# Nanobody mutations against a DUF3791 domain-containing protein

The target is a DUF3791 domain-containing protein from Bacteroidota.

Target sequence: MEREQVGRIRYMVALISEFAKLYGLAPGRAYLYLKRFGGMDYVEEHYEVLHTLSFAEVLSDLSVICQRHGGFLMYDGYAALPRF

Starting nanobody, numbered sequentially along the chain: EVQLVESGGGLVQPGGSLRLSCAASGFTFSSYVMAWFRQAPGKEREFVAESDNGVAYVYGASVVGRFTMSRDDSKNTVYLQMNSLRAEDTAVYYCAAQRDDSYDDDWEYWGQGTLVTVSS

Folding the sequences together gives this model.
């Protein structure tokens, strides 16, 4: 596997893990949410810029992108808040 | 031997409310993500809501703020509280289940559906 492809895969895995941690989800649920609501496509398409930004900035973008694609992650009827 | 049985559908006026139930059997309930889908005549099936872990819920844009999903592990049952119903909410509502450790977006089990009709 080429070094650049390994770097992309590692970045995407780390980003899914950070999203899961932020929202209190199992990694598989975070991945499926991001995949279903356009988040994974966004990361793949814009990797060259995104991997140079902080995770905080990218996670915020992902949340907005997923909502625009019709996915609303909620806790007891309220919009999800970061868990830290 | 797995069964998902929806109930609670019916005829209701716009602005009204209904509560759907889905009783599950034949699998370890706590190991499954539960979801609601709906399908109106002549339209593609639409995601409505899912309960990822009993605390986190995902809603579709067309229902967020109006529908609330909940889960009762003691009864192996999920619910969908539908408020402020509109004519466009008319559909057959389906319960679905998928293992919580799945990385595929294919739902493993489906109920037979319960009809909700919103009409003045």
């Amino acid at each position: 596997m080429e070094r650049e492809q390994v770097g992309r895969i590692r970045y995407m895995v780390a980003l899914i893990s950070e999203f899961a941690k932020l929202y209190g989800l199992a990694p598989g649920r975070a991945y499926l949410y991001l995949k279903r609501f356009g988040g994974m496509d966004y990361v793949e398409e814009h990797y060259e810029v995104l991997h140079t930004l902080s995770f905080a900035e990218v996670l915020s973008d992902l949340s907005v992108i997923c909502q625009r694609h019709g996915g609303f992650l909620m806790y007891d009827g309220y919009a999800a808040l970061p868990r830290f | 031997e797995v069964q998902l049985v929806e109930s609670g559908g019916g005829l209701v006026q716009p602005g009204g409310s209904l509560r759907l139930s889905c009783a599950a059997s034949g699998f370890t309930f706590s190991s499954y993500v539960m979801a609601w889908f709906r399908q109106a005549p002549g339209k593609e099936r639409e995601f409505v809501a899912e309960s990822d872990n009993g605390v986190a819920y995902v809603y579709g844009a067309s229902v967020v703020g109006r529908f609330t999903m909940s889960r009762d592990d003691s009864k192996n049952t999920v619910y969908l509280q539908m408020n402020s119903l509109r004519a466009e909410d008319t559909a057959v509502y389906y319960c679905a289940a998928q293992r919580d450790d799945s990385y595929d977006d294919d739902w493993e089990y489906w109920g037979q559906g319960t009809l909700v009709t919103v009409s003045s």

All structures and effects on binding are computed by a model rather than measured.

## V33T

V33T is predicted to be neutral. Binder residue 33, in CDR1, lies against target Arg29 as either valine or the similarly shaped threonine. The starting design remains the reference, the best design so far, on which the next mutant is built.

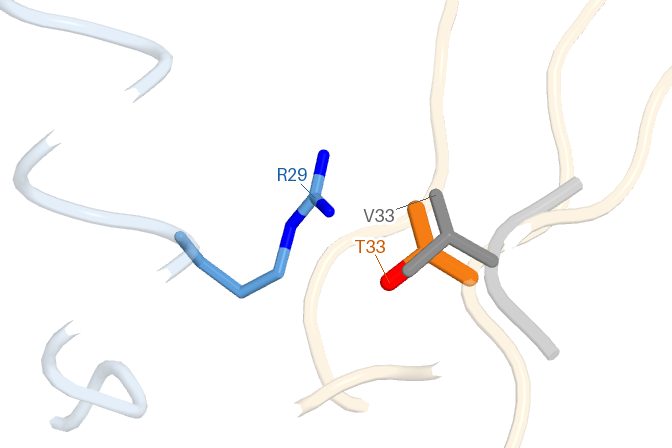
V33T beside target Arg29, with the old side chain gray, the new one orange and the target blue. Here and below, any dashes link polar atoms that lie close in one sampled model; the text counts only contacts that most of the models share.

## D52S/Y57K/D105E

Predicted binding is improved by D52S/Y57K/D105E, which becomes the reference. In CDR2, Ser52 gives up a salt bridge to target Arg29, while Lys57 keeps the backbone hydrogen bond to target Met74. In CDR3, the longer Glu105 reaches target Lys35, where aspartate only grazed the surface.

Binder Phe47 gains contact with target Arg36, but binder Glu50 loses its salt bridge to that residue, and binder Asn53 its hydrogen bond to target Gly24. This mutant alone cannot show which mutation helps.

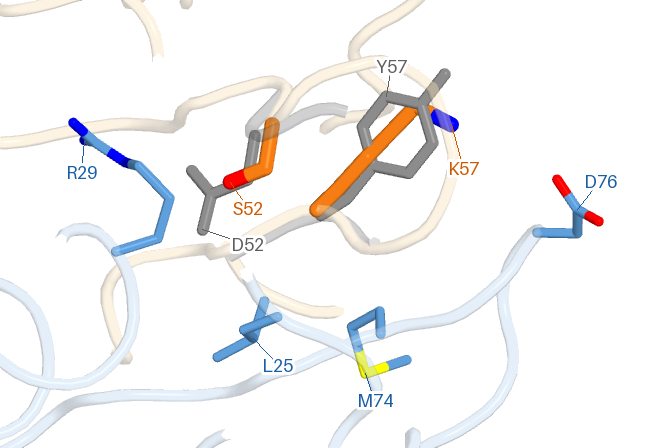
Y57K and D52S with target Leu25, Arg29, Met74 and Asp76.

## V33D

V33D is predicted to be strongly deleterious and is dropped. Binder Val33 rested against target Arg29, and with aspartate the model finds no reliable binding arrangement. An acid near arginine looks attractive, but burying a charge at this site may cost more than pairing repays.

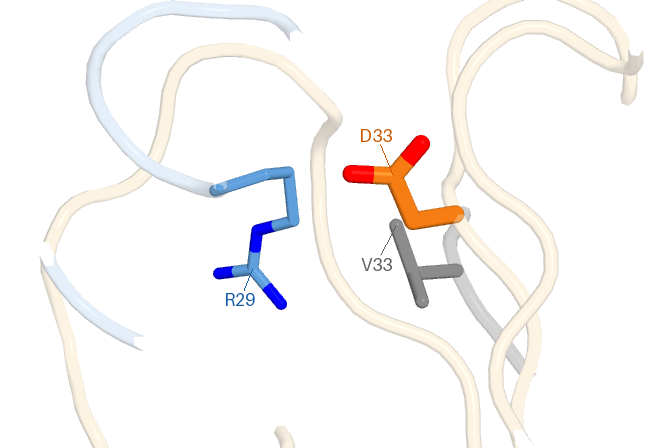
V33D next to target Arg29.

## Y59A

The Y59A mutant is expected to be a weaker binder. Alanine at this CDR2 position preserves the backbone hydrogen bond to target Phe72 but loses the ring's packing against target Met74. The side chain therefore seems to contribute in its own right, and tyrosine stays.

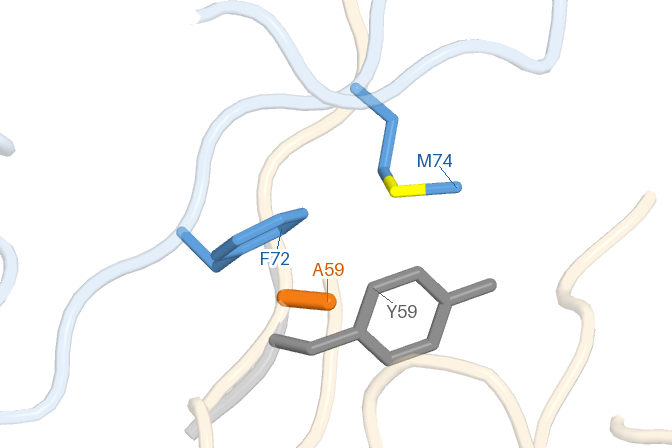
Y59A with target Phe72 and Met74.

## E105D

With E105D, predicted binding is greatly reduced. Binder residue 105 leaves target Lys35 for a salt bridge with target Arg36, and binder Glu50 regains its own bridge to that arginine. These contacts do not readily explain so large a loss. The reversion does isolate Glu105 as valuable in this background, and it is retained.

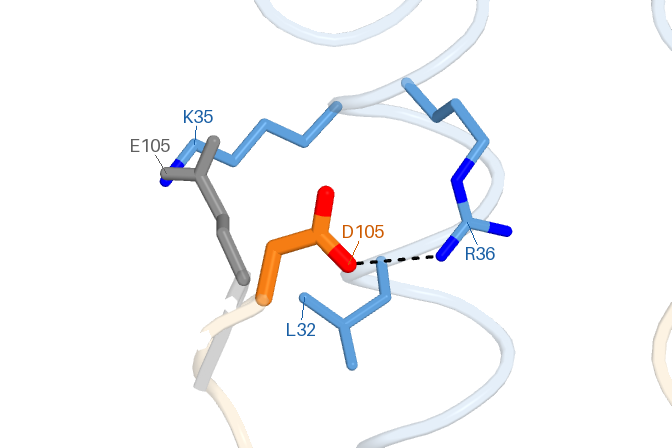
E105D among target Leu32, Lys35 and Arg36.

## V33T in the D52S/Y57K/D105E background

V33T is now predicted to be beneficial and joins the reference. Threonine still lies against target Arg29 and adds a hydrogen bond to it. CDR2 also draws closer: binder Ser52 meets target Arg29, binder Val55 forms a backbone hydrogen bond with target Gly24, and binder Ala56 touches target Leu73.

The same mutation was neutral earlier, so background matters. Perhaps removing binder Asp52 frees the arginine to engage the hydroxyl.

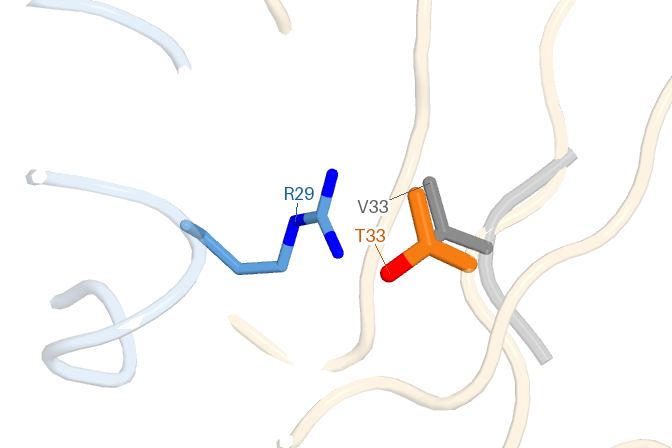
V33T and target Arg29.

## E50K/S52G/Y103S

E50K/S52G/Y103S is expected to be a much weaker binder, and no credible complex is modelled. In the reference, which stands, binder Glu50 and Ser52 engage target Arg29, while Tyr103 in CDR3 covers target Pro27, Gly28 and Tyr31. Lysine could repel the arginine, and the smaller residues would remove packing, but these effects are not separated.

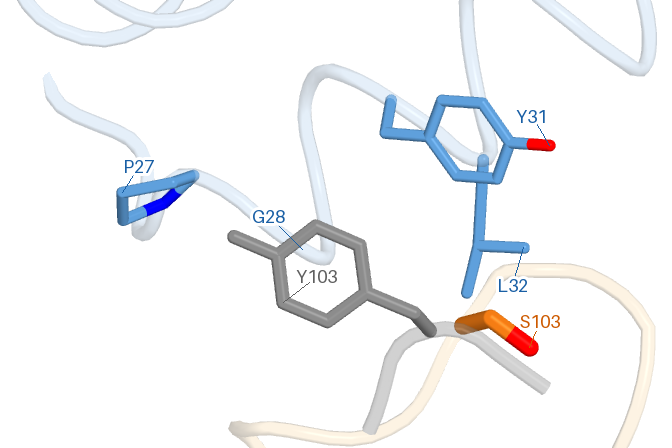
Y103S laid onto the earlier design's pose, with target Pro27, Gly28, Tyr31 and Leu32.

## V55R/A56I

For V55R/A56I, predicted binding is improved, and both CDR2 mutations enter the reference. Binder Arg55 stays against target Tyr75 and trades its contacts with target Gly24 for a salt bridge to target Asp76. Binder Ile56 keeps alanine's contacts with target Leu73 and Tyr75 and also reaches Leu25.

Elsewhere, binder Gln98 settles against target Arg29, and binder Val58 leaves target Phe37. Charge pairing, fuller coverage of a hydrophobic patch, or both could account for the gain.

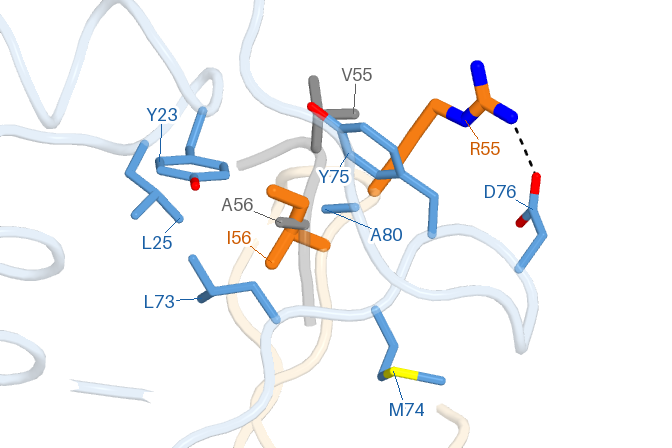
V55R and A56I with target residues including Leu25, Leu73, Tyr75 and Asp76.

## R55I/I56N/D100E

R55I/I56N/D100E is predicted to be deleterious and is not kept. Binder Ile55 touches target Tyr75 but cannot pair with Asp76. Binder Asn56 exchanges hydrophobic packing for a hydrogen bond to the backbone of target Tyr23. In CDR3, Glu100 gains packing against target Arg29 as binder Gln98 loses it. The new contacts apparently do not make up for those surrendered.

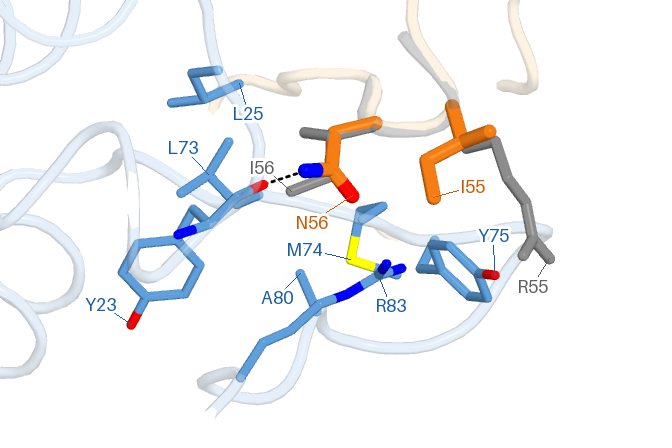
R55I and I56N near target Tyr23, Leu25, Leu73 and Tyr75.

## R55V/I56L/E105D

Predicted binding is reduced with R55V/I56L/E105D, so the reference holds. Binder Val55 lacks the salt bridge to target Asp76, whereas binder Leu56 keeps the hydrophobic contacts and adds target Met74. Binder Asp105 now forms a salt bridge with target Lys35. The missing arginine and the shortened acid, already unfavorable on its own, are both plausible causes.

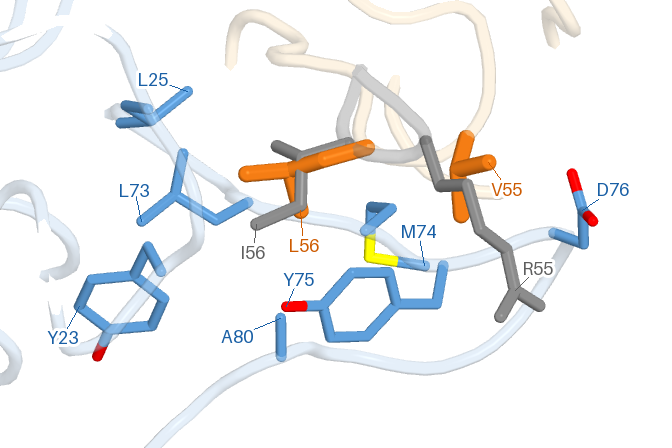
R55V and I56L near target Leu25, Leu73, Met74, Tyr75 and Asp76.

## R55L/Y59D

The R55L/Y59D mutant is expected to be a weaker binder and is set aside. Binder Leu55 makes no lasting contact where arginine engaged target Tyr75 and Asp76. Binder Asp59 keeps the backbone bond to target Phe72 but, like alanine, loses target Met74. Either loss could contribute.

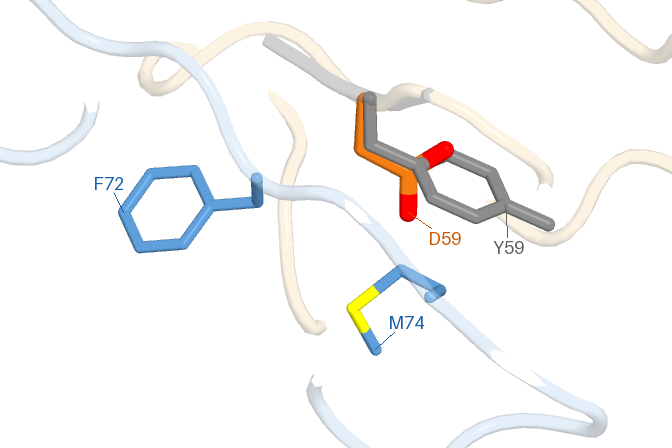
Y59D beside target Phe72 and Met74.

## E50Y/K57Y/Y59D

E50Y/K57Y/Y59D is predicted to be strongly deleterious and is discarded. The model cannot place it reliably on the target. It removes the charge through which binder Glu50 pairs with target Arg29, and alters both binder residues that bond to the backbone of target Met74 and Phe72. Their individual shares are unknown.

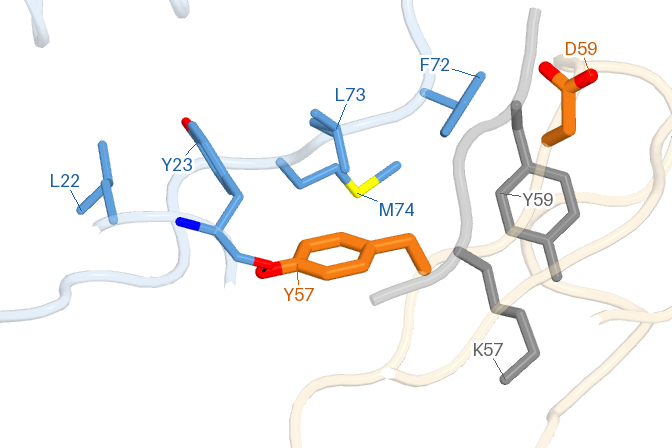
K57Y and Y59D with target Leu22, Tyr23, Phe72, Leu73 and Met74.

## S52R/Y59L

With S52R/Y59L, predicted binding is sharply reduced, and no dependable complex emerges. Binder Ser52 sat against target Arg29, so a bulky positive replacement may crowd and repel it. Leucine also replaces the ring that rested on target Met74. Neither mutation is carried forward.

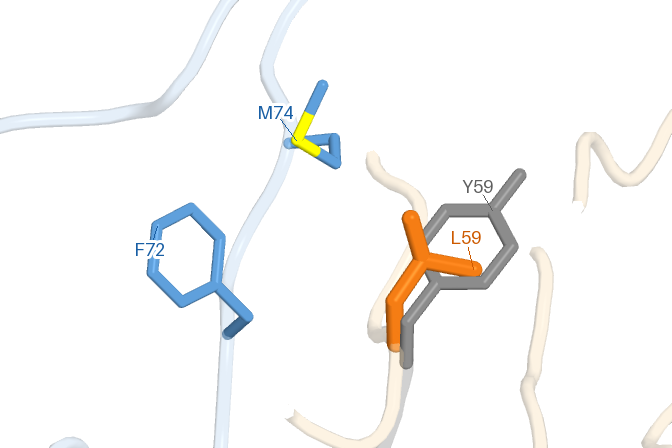
Y59L with target Phe72 and Met74.

## K57G/V58M/Y59L

K57G/V58M/Y59L is expected to be a much weaker binder, leaving the reference in place. The backbone bonds to target Met74 and Phe72 survive, binder Leu59 still touches Met74, and binder Met58 extends from target Tyr33 to Arg29 and Leu73. However, binder Ser52 loses its packing against target Arg29, as does binder Ile56 against target Leu73.

The contacts only partly explain a drop this large. Glycine may loosen the strand, or methionine may displace its neighbors.

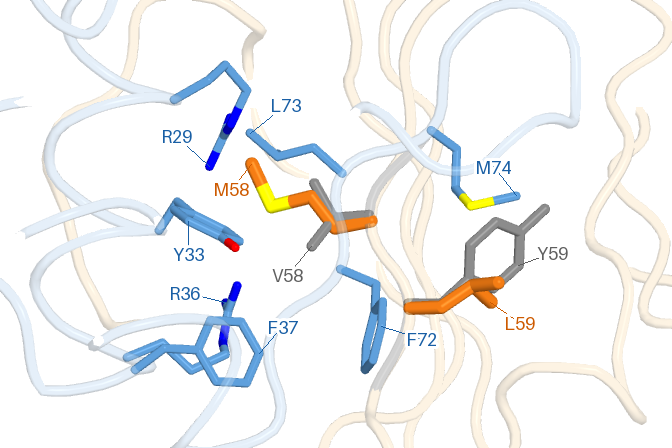
V58M and Y59L amid target Arg29, Tyr33, Phe72, Leu73 and Met74.

## I56L/Y103W

Predicted binding is essentially unchanged by I56L/Y103W, which is not adopted. Binder Leu56 adds target Met74, binder Trp103 adds target Ile16, and both keep their earlier partners. Binder Glu105 also reaches target Leu32, but binder Ser52 and Gln98 lose packing against target Arg29. These conservative replacements seem tolerated, with gains and losses perhaps cancelling.

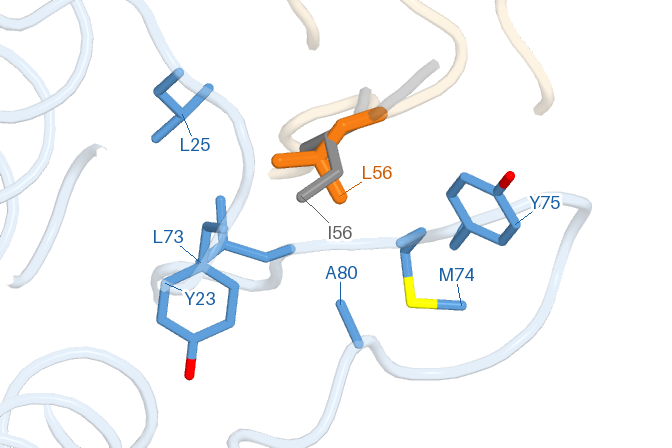
I56L among target Leu25, Leu73, Met74 and Tyr75.

## R55E/I56P/Q98L

R55E/I56P/Q98L is predicted to be deleterious and is not retained. Binder Glu55 loses target Tyr75 and Asp76, possibly through repulsion between the acids, and binder Pro56 no longer reaches target Leu73. In CDR3, Leu98 cannot reproduce glutamine's hydrogen bond to target Arg29. That arginine also loses its salt bridge with binder Glu50, though it gains hydrogen bonds to binder Thr33 and Asp100.

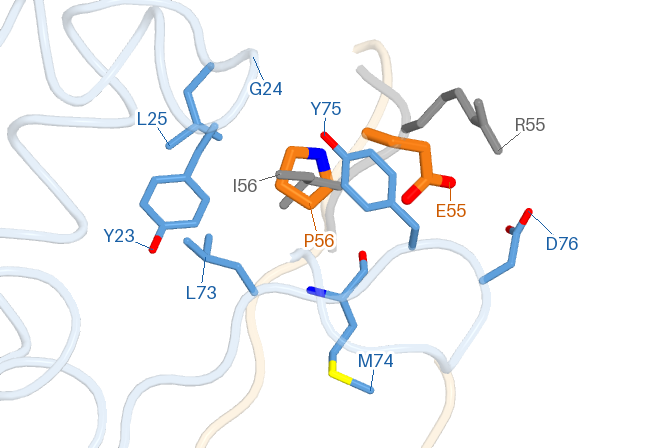
R55E and I56P near target Gly24, Leu25, Leu73, Tyr75 and Asp76.

## V33T/D52S/V55R/A56I/Y57K/D105E

The best design overall is the reference established by V55R/A56I. It is expected to be a much stronger binder than the starting nanobody, and its interface is modelled with confidence.

Final sequence: EVQLVESGGGLVQPGGSLRLSCAASGFTFSSYTMAWFRQAPGKEREFVAESSNGRIKVYGASVVGRFTMSRDDSKNTVYLQMNSLRAEDTAVYYCAAQRDDSYDEDWEYWGQGTLVTVSS

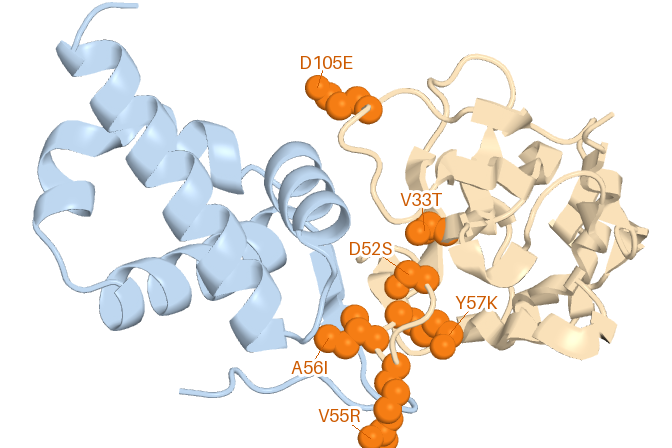
The whole final complex, with the target pale blue, the binder pale orange and side chains that differ from the start as orange spheres.

## What the predictions favor

The predictions favor surrounding target Arg29 with polar binder residues: acidic Glu50, small Ser52, and the hydrogen-bonding side chains of Thr33 and Gln98. Aspartate at binder position 33 is strongly disfavored, as are the combinations that put a positive charge at 50 or 52.

Along target Phe72 to Met74, CDR2 pairs backbone to backbone through Lys57 and Tyr59, supported by framework Ala61 and Val64. Every mutant replacing Tyr59 is predicted to bind more weakly. Beside this strand, the favored pair is a positive binder Arg55 for target Asp76 and a branched hydrophobic residue at 56 for target Leu25, Leu73 and Tyr75.

In CDR3, the favored designs have an aromatic residue at 103 over target Pro27, Gly28 and Tyr31, and glutamate rather than aspartate at 105, near target Lys35. Extra contacts alone do not ensure better predicted binding, and a neutral mutation can merit another test once its neighbors change.